Nanobody substitutions against the reductase component of flavin-dependent trigonelline monooxygenase

The target is the reductase component of flavin-dependent trigonelline monooxygenase from Gammaproteobacteria.

Target sequence: MVELDQLLKYITQGVYVVGVADGEQTHAFTAAWVMQVSFSPVLLAISINPEHHSYQLLKRGGVCSINVLNKQQMDLAAHFGQSGIQDKMATGQWQVAKTGAPILQESLAYFDCKVSHEVEAGDHQLVICEVLDAGQLNTGVPMLYAETGTMDDSDVLYDK

Starting nanobody, numbered sequentially along the chain: QVQLQESGGGLVQAGGSLRLSCAVSGSISSFLSMDWYRQAPGKQRELVASLFGNGYTYYADSVKGRFTITRDNAKNTVYLQMNSLKPEDTAVYYCHAAKDFGEWDDDGNGYWGQGTQVTVSS

Here is the predicted structure of the unmutated complex.
Amino acid sequence: MVELDQLLKYITQGVYVVGVADGEQTHAFTAAWVMQVSFSPVLLAISINPEHHSYQLLKRGGVCSINVLNKQQMDLAAHFGQSGIQDKMATGQWQVAKTGAPILQESLAYFDCKVSHEVEAGDHQLVICEVLDAGQLNTGVPMLYAETGTMDDSDVLYDK
Amino acid sequence: QVQLQESGGGLVQAGGSLRLSCAVSGSISSFLSMDWYRQAPGKQRELVASLFGNGYTYYADSVKGRFTITRDNAKNTVYLQMNSLKPEDTAVYYCHAAKDFGEWDDDGNGYWGQGTQVTVSS
């Protein structure tokens, strides 16, 4: 029987670092649940668990950056994607977006956004973000979430 | 249900080595990574090392070059080899299996072991 979580991996996802700011603090976190949802205005959506540390900053500041990682940046995806890492923002080269959100200069591209509204989506909030500015910062191939691999029973049988 | 059981902790003199083990049992879902965290008394739990399904390894700066995370293909077990131990490495070490990327204060992103004490004497 194919498990639901295995089937959900067929939903193609990228890997992004989301920068957030509230005017006093900045933070960043790795997210895979990002999609475009409108052309006019240009809207992106981020599905975020409201228990994320960064959600309160996003809610207070109402701004974010969405930074596209390339295939070679697993180190950045891991760094911003895990708890218990001291001084997270000391890693990475940051510039301040027009909104005040931190933009990751190593990213392939960024989107500088303001929050338009949120929609409840089960245990997550779907945060709708209006793109106010965007740019390409580096060349490369975007990282796919599937390329981070999976730790299951078959993985313990392979030599690493 | 997934269960994680750590072993291999103990008392060691500074400069010594220990190898921690994390045995994984029960029904296993897909995981993003297997992780080692540590928590010293009065401190926040910190990430020490991670091993991702594609083989990528992450190490906290404080342990780079001294600690190595590996997996034994035959035993469904993840290890943390700890060399050149220092008194500041003293902590309870926790194994963790992460379901997805996330920054969490609680159990919302996966499964935790009960922890194993490591004490490094000067």
């Amino acid at each position: 029987m194919v498990e639901l979580d295995q089937l959900l991996k067929y939903i193609t996802q990228g890997v992004y670092v989301v920068g957030v700011a509230d005017g006093e603090q900045t933070h960043a976190f790795t997210a895979a649940w990002v999609m475009q949802v409108s052309f006019s205005p240009v809207l992106l959506a981020i599905s975020i668990n409201p228990e994320h540390h960064s959600y309160q900053l996003l809610k207070r500041g109402g701004v974010c950056s969405i930074n596209v990682l390339n295939k070679q940046q697993m180190d950045l995806a891991a760094h911003f994607g895990q708890s218990g890492i001291q001084d997270k923002m000391a890693t990475g080269q940051w510039q301040v977006a027009k909104t005040g959100a931190p933009i990751l200069q190593e990213s392939l591209a960024y989107f500088d956004c303001k929050v338009s509204h949120e929609v409840e989506a089960g245990d997550h909030q779907l945060v709708i973000c209006e793109v106010l500015d965007a740019g390409q910062l580096n060349t490369g191939v975007p990282m796919l979430y599937a390329e981070t691999g999976t730790m299951d029973d078959s993985d313990v049988l392979y030599d690493k | 249900q997934v269960q994680l059981q750590e072993s291999g902790g103990g008392l060691v003199q500074a400069g010594g080595s220990l190898r921690l083990s994390c045995a994984v049992s029960g029904s296993i879902s897909s995981f993003l990574s297997m992780d080692w965290y540590r928590q010293a008394p009065g401190k926040q739990r910190e990430l020490v090392a991670s091993l991702f399904g594609n083989g990528y390894t992450y190490y906290a700066d404080s342990v780079k070059g001294r600690f190595t995370i590996t997996r034994d293909n035959a035993k469904n077990t993840v290890y943390l080899q700890m060399n050149s131990l220092k008194p500041e490495d003293t902590a309870v070490y926790y194994c963790h299996a992460a379901k997805d990327f996330g920054e969490w204060d609680d159990d919302g992103n996966g499964y935790w072991g009960q922890g194993t004490q490591v004490t490094v004497s000067s």

All structures and effects described here come from computation, not from experiment.

1. Leucine in place of Glu103, in the binder's CDR3, is computed to be unfavorable. The glutamate hydrogen-bonds to target His27 and forms a salt bridge with Lys88, whereas leucine only grazes target Asn49, His52 and His124. This polar patch appears to need a polar partner.

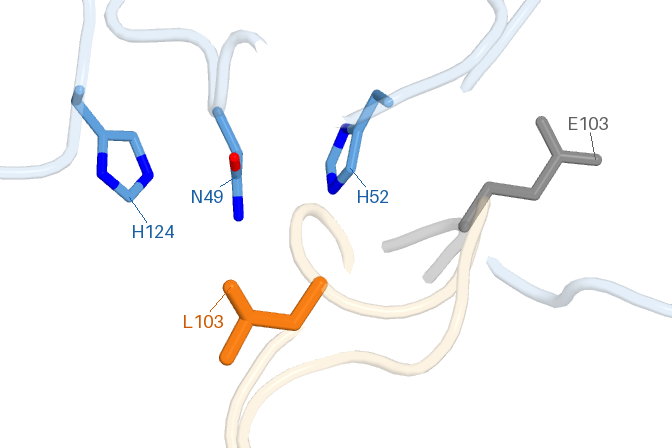
Leucine (orange) in place of Glu103 (gray, overlaid), with target Asn49, His52 and His124 in blue. Each close-up shows one of several predicted models, with close polar atoms joined by dashes; the description keeps to bonds found in a majority of the models.

2. Tryptophan in place of Phe101 and glutamate in place of Trp104, both in CDR3, are predicted to be advantageous and are carried forward. Trp101 keeps the phenylalanine's contacts with target Thr30, Ala77, Gly81, Tyr145 and Thr148 and adds Ala31, Ala32, Met74 and Ala78. Position 104 leaves target Asn49, His52 and Ser83 for Gly81 and Gln82. The binder shifts, and its Glu103 now bonds to target Asn49 and His124. The larger ring may fill its mostly nonpolar site better, but neither substitution is tested alone.

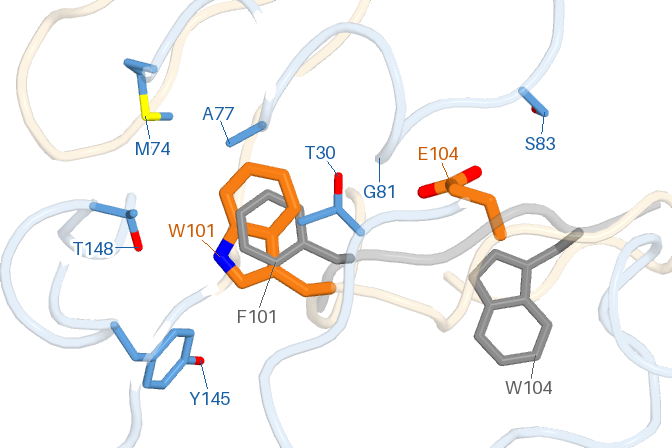
Tryptophan in place of Phe101 and glutamate in place of Trp104, with target Thr30, Met74, Gly81, Ser83 and Tyr145.

3. With methionine in place of Leu51 and threonine in place of Asn54, this CDR2 mutant is computed to be strongly unfavorable. Methionine rests against target Met151 as leucine does. Threonine still touches target Thr148 but lacks the asparagine's hydrogen bonds to the backbone of Glu147 and Thr148, a plausible though unisolated cause.

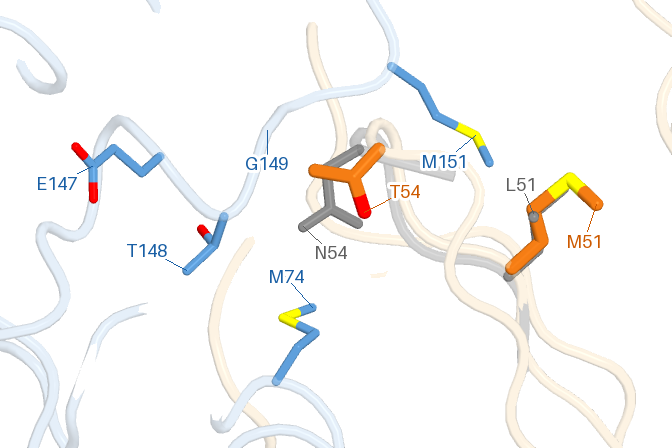
Methionine in place of Leu51 and threonine in place of Asn54, with target Glu147, Thr148 and Met151.

4. Isoleucine in place of Ser29 in CDR1, together with lysine in place of Asn54, is predicted to be damaging. Position 29 makes little contact either way. Lysine lies against target Thr148 and Gly149 without the two hydrogen bonds, again suggesting that asparagine's short amide suits this stretch of backbone.

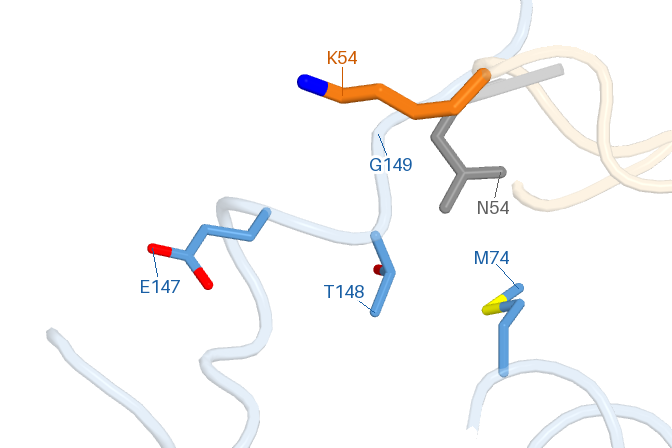
Lysine in place of Asn54, with target Glu147, Thr148 and Gly149.

5. Aspartate in place of Glu103 is computed to be favorable and gives the best design so far. The binder repositions, trading hydrogen bonds to target Asn49 and His124 for bonds to His27 and Ser54, contact with His52 and a salt bridge with Lys88. Binder Gly102 and Glu104 also gain bonds to the target backbone. The charge is unchanged, so the shorter side chain probably lets the loop seat better.

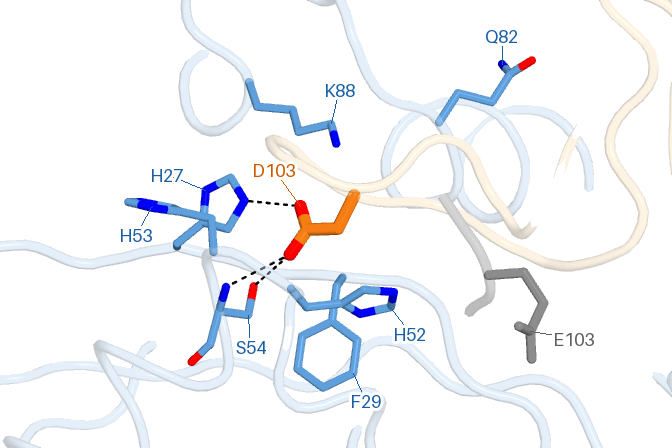
Aspartate in place of Glu103, overlaid, with target His27, His52, Ser54 and Lys88.

6. Glycine in place of Ser33, in CDR1, is predicted to be severely damaging. The serine only brushes target Gln82 and Met151, yet the mutant cannot be placed reliably on the target. The contacts do not explain this; glycine may loosen the loop.

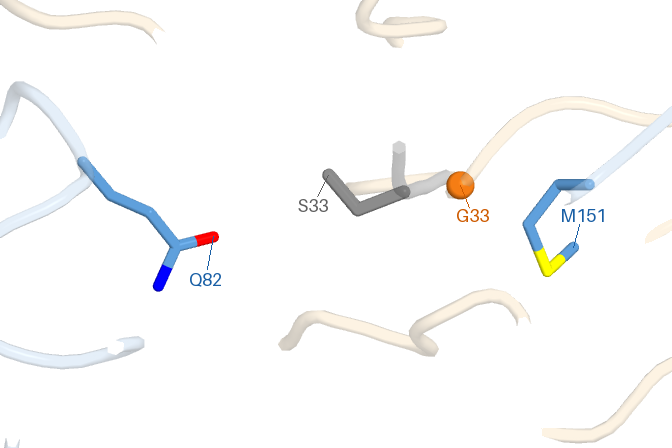
Glycine in place of Ser33, overlaid, with target Gln82 and Met151.

7. Putting leucine in place of Glu104 is computed to be highly unfavorable. The glutamate pairs with target Lys88 and bonds to the backbone of His53 and Gly84. Leucine touches target His27 and Lys88 and has a backbone bond to Gly84, but the His53 bond goes, as do the salt bridges from binder positions 103 and 104. Nonpolar contact seems a poor substitute here.

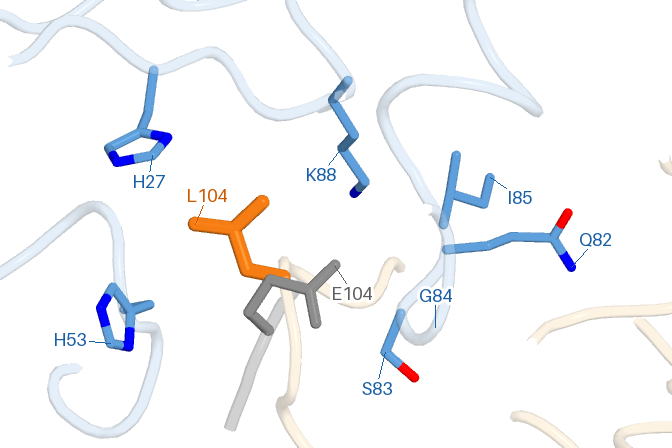
Leucine in place of Glu104, with target His27, His53, Gly84 and Lys88.

8. In CDR2, asparagine in place of Gly53 is predicted to be very damaging. The glycine sits lightly beside target residues 148 to 151. Asparagine presses on target Gly149, the binder moves, and target Met151 loses its backbone bond to binder Phe31 and its packing with Met34 and Leu51. There is probably no room for this side chain.

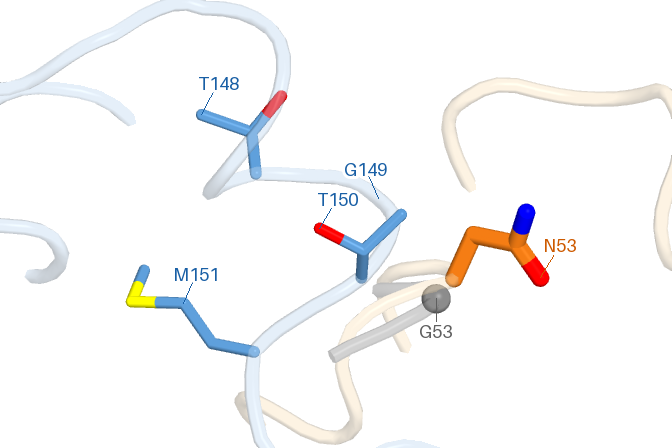
Asparagine in place of Gly53, with target Thr148, Gly149, Thr150 and Met151.

9. The mutant with glycine in place of Leu32, in CDR1, is computed to be strongly unfavorable. Both residues make only faint contact around target Met151, so lost contacts explain little. The binder shifts, suggesting that leucine supports the loop's shape.

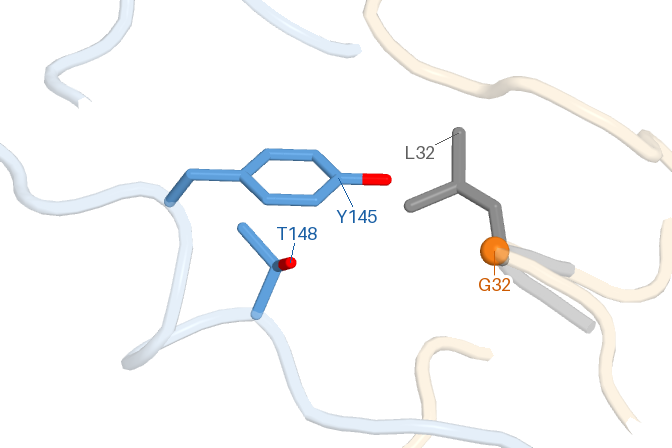
Glycine in place of Leu32, with target Tyr145 and Thr148.

10. Aspartate in place of Gly26 and glutamate in place of Ser30, both in CDR1, are predicted to be highly damaging. The original residues skim an acidic part of the target, including Asp5, Asp152 and Asp153. Asp26 finds no lasting partner, Glu30 comes close to target Asp5, and binder Phe31 loses its backbone bond to target Met151. Charge repulsion is a likely contributor.

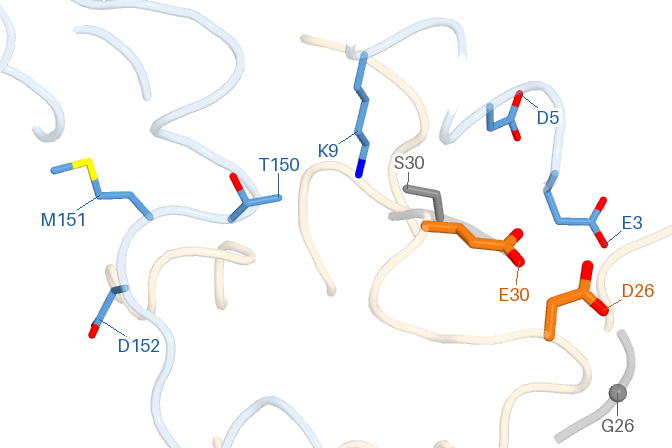
Aspartate in place of Gly26 and glutamate in place of Ser30, with target Asp5, Lys9, Met151 and Asp152.

11. Combining alanine in place of Ser29 with lysine in place of Asp100, in CDR3, is computed to be very unfavorable. In the best design so far, Ser29 shares a backbone hydrogen bond with target Asp153, and Asp100 grazes target Tyr145. The mutant yields no trustworthy arrangement, so neither substitution can be singled out.

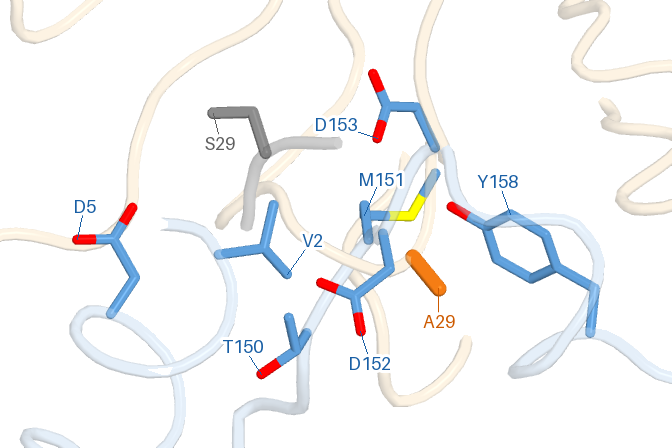
Alanine in place of Ser29, overlaid, with target Asp5, Asp152 and Asp153.

12. Leucine in place of Phe31, in CDR1, with glutamate in place of Asp103 is predicted to be damaging. Leucine preserves the packing and backbone bond with target Met151. Glutamate still bonds to target Ser54 but gives up the His27 bond and Lys88 salt bridge, while binder Glu104 loses two bonds to the target backbone. Together with mutant 5, this points toward position 103.

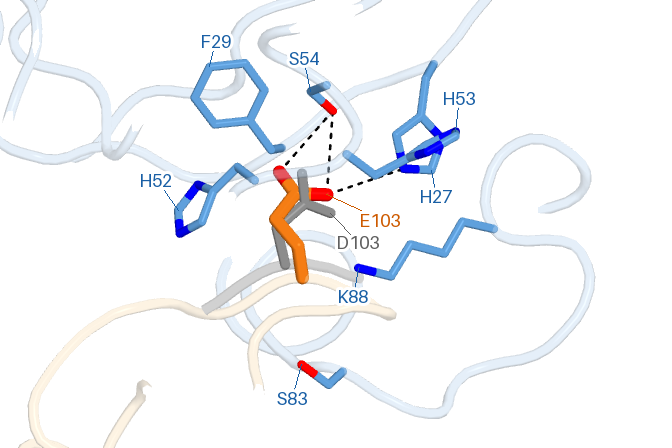
Glutamate in place of Asp103, with target His27, Phe29, Ser54 and Lys88.

13. Lysine in place of Glu104 is computed to be strongly unfavorable. The glutamate's contacts, including its salt bridge with target Lys88, give way to a backbone bond to target Ser83. Binder Ser50 and Gly102 also lose their bonds to target Gln82 and Gly81, respectively. A positive charge near target Lys88 may unsettle the loop.

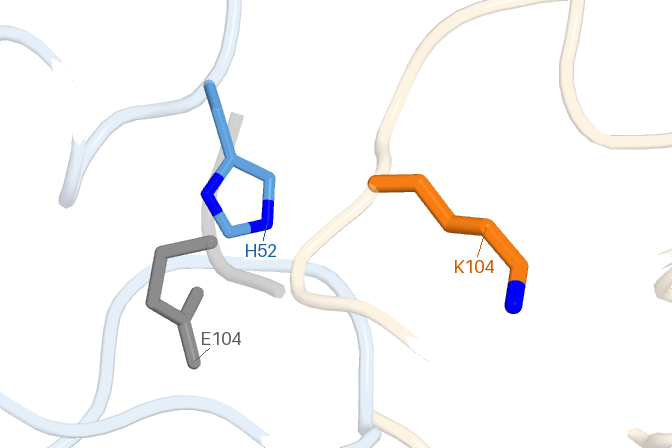
Lysine in place of Glu104, overlaid, with target His52.

14. Asparagine in place of Tyr58 in CDR2 and asparagine in place of Asp105 in CDR3 are predicted to be advantageous, and both are kept. Position 58 exchanges contacts with target His79 and Ile85 for a hydrogen bond to Gln82, which also gains one from binder Asp35. Position 105 stays peripheral but sheds a negative charge near target Glu51. Either change could account for the gain.

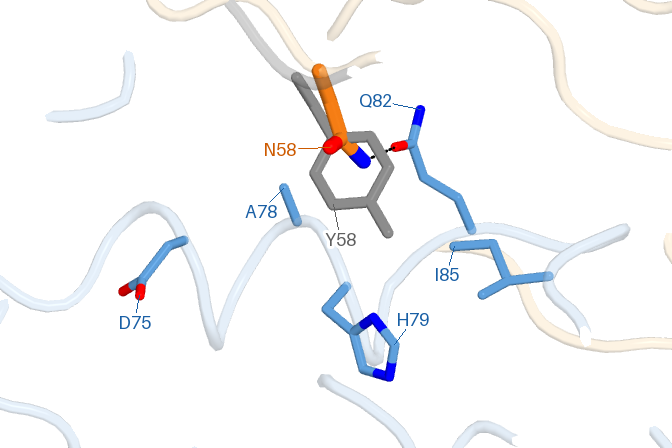
Asparagine in place of Tyr58, with target His79, Gln82 and Ile85.

15. Glutamate in place of Asp103, paired with aspartate in place of Asn105, is predicted to be severely damaging. Glutamate again keeps target Ser54 but loses the His27 bond and Lys88 salt bridge, and binder Glu104 loses its backbone bond to target His53. Asp105 lacks even the asparagine's light contacts. The longer acid probably contributes, and the restored charge may add to the cost.

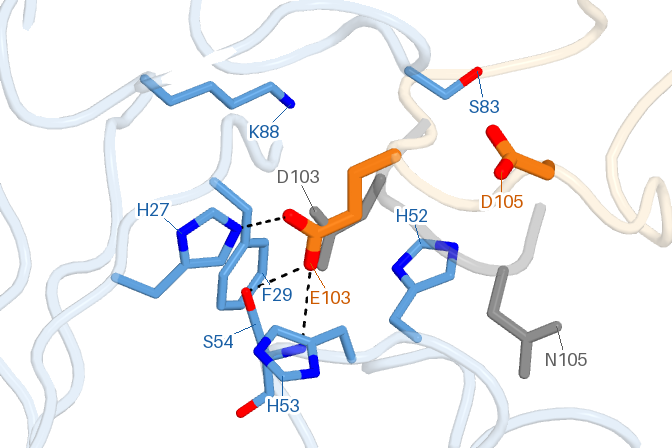
Glutamate in place of Asp103 and aspartate in place of Asn105, with target His27, His53, Ser54 and Lys88.

The best design overall is mutant 14, which carries Asn58, Trp101, Asp103, Glu104 and Asn105. It is computed to be far more favorable than the start, with a confidently predicted interface.

Final sequence: QVQLQESGGGLVQAGGSLRLSCAVSGSISSFLSMDWYRQAPGKQRELVASLFGNGYTNYADSVKGRFTITRDNAKNTVYLQMNSLKPEDTAVYYCHAAKDWGDENDDGNGYWGQGTQVTVSS

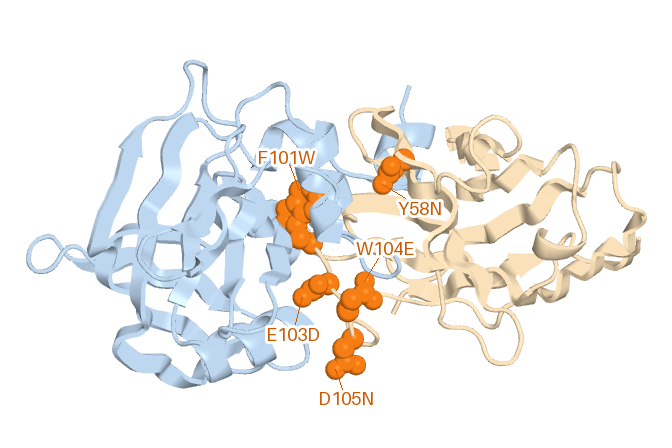
The final complex, with the target pale blue, the binder pale orange and the side chains that differ from the start as orange spheres.

Against this target, the predictions favor a large aromatic residue at binder position 101, among target Thr30, Ala77 and Tyr145, although tryptophan's benefit is not separated from that of Glu104. At 103 they favor the short acid aspartate, facing target His27, Ser54 and Lys88, and at 104 glutamate over leucine or lysine. Polar side chains at binder positions 35, 50 and 58 bond to target Gln82, with Asn58 and a neutral Asn105 favored as a pair.

Elsewhere, nonpolar binder residues at 31, 34 and 51 gather around target Met151, aromatics at 52 and 56 cover target Met74 and Ala78, and framework Tyr37 and Leu47 hold the target loop from Gln82 to Ile85. The predictions favor keeping binder Asn54 for its bonds to the target backbone and Gly53 for its small size. They disfavor glycine at 32 or 33, added acids in CDR1 near the target's aspartates, and the combination of Ala29 with Lys100.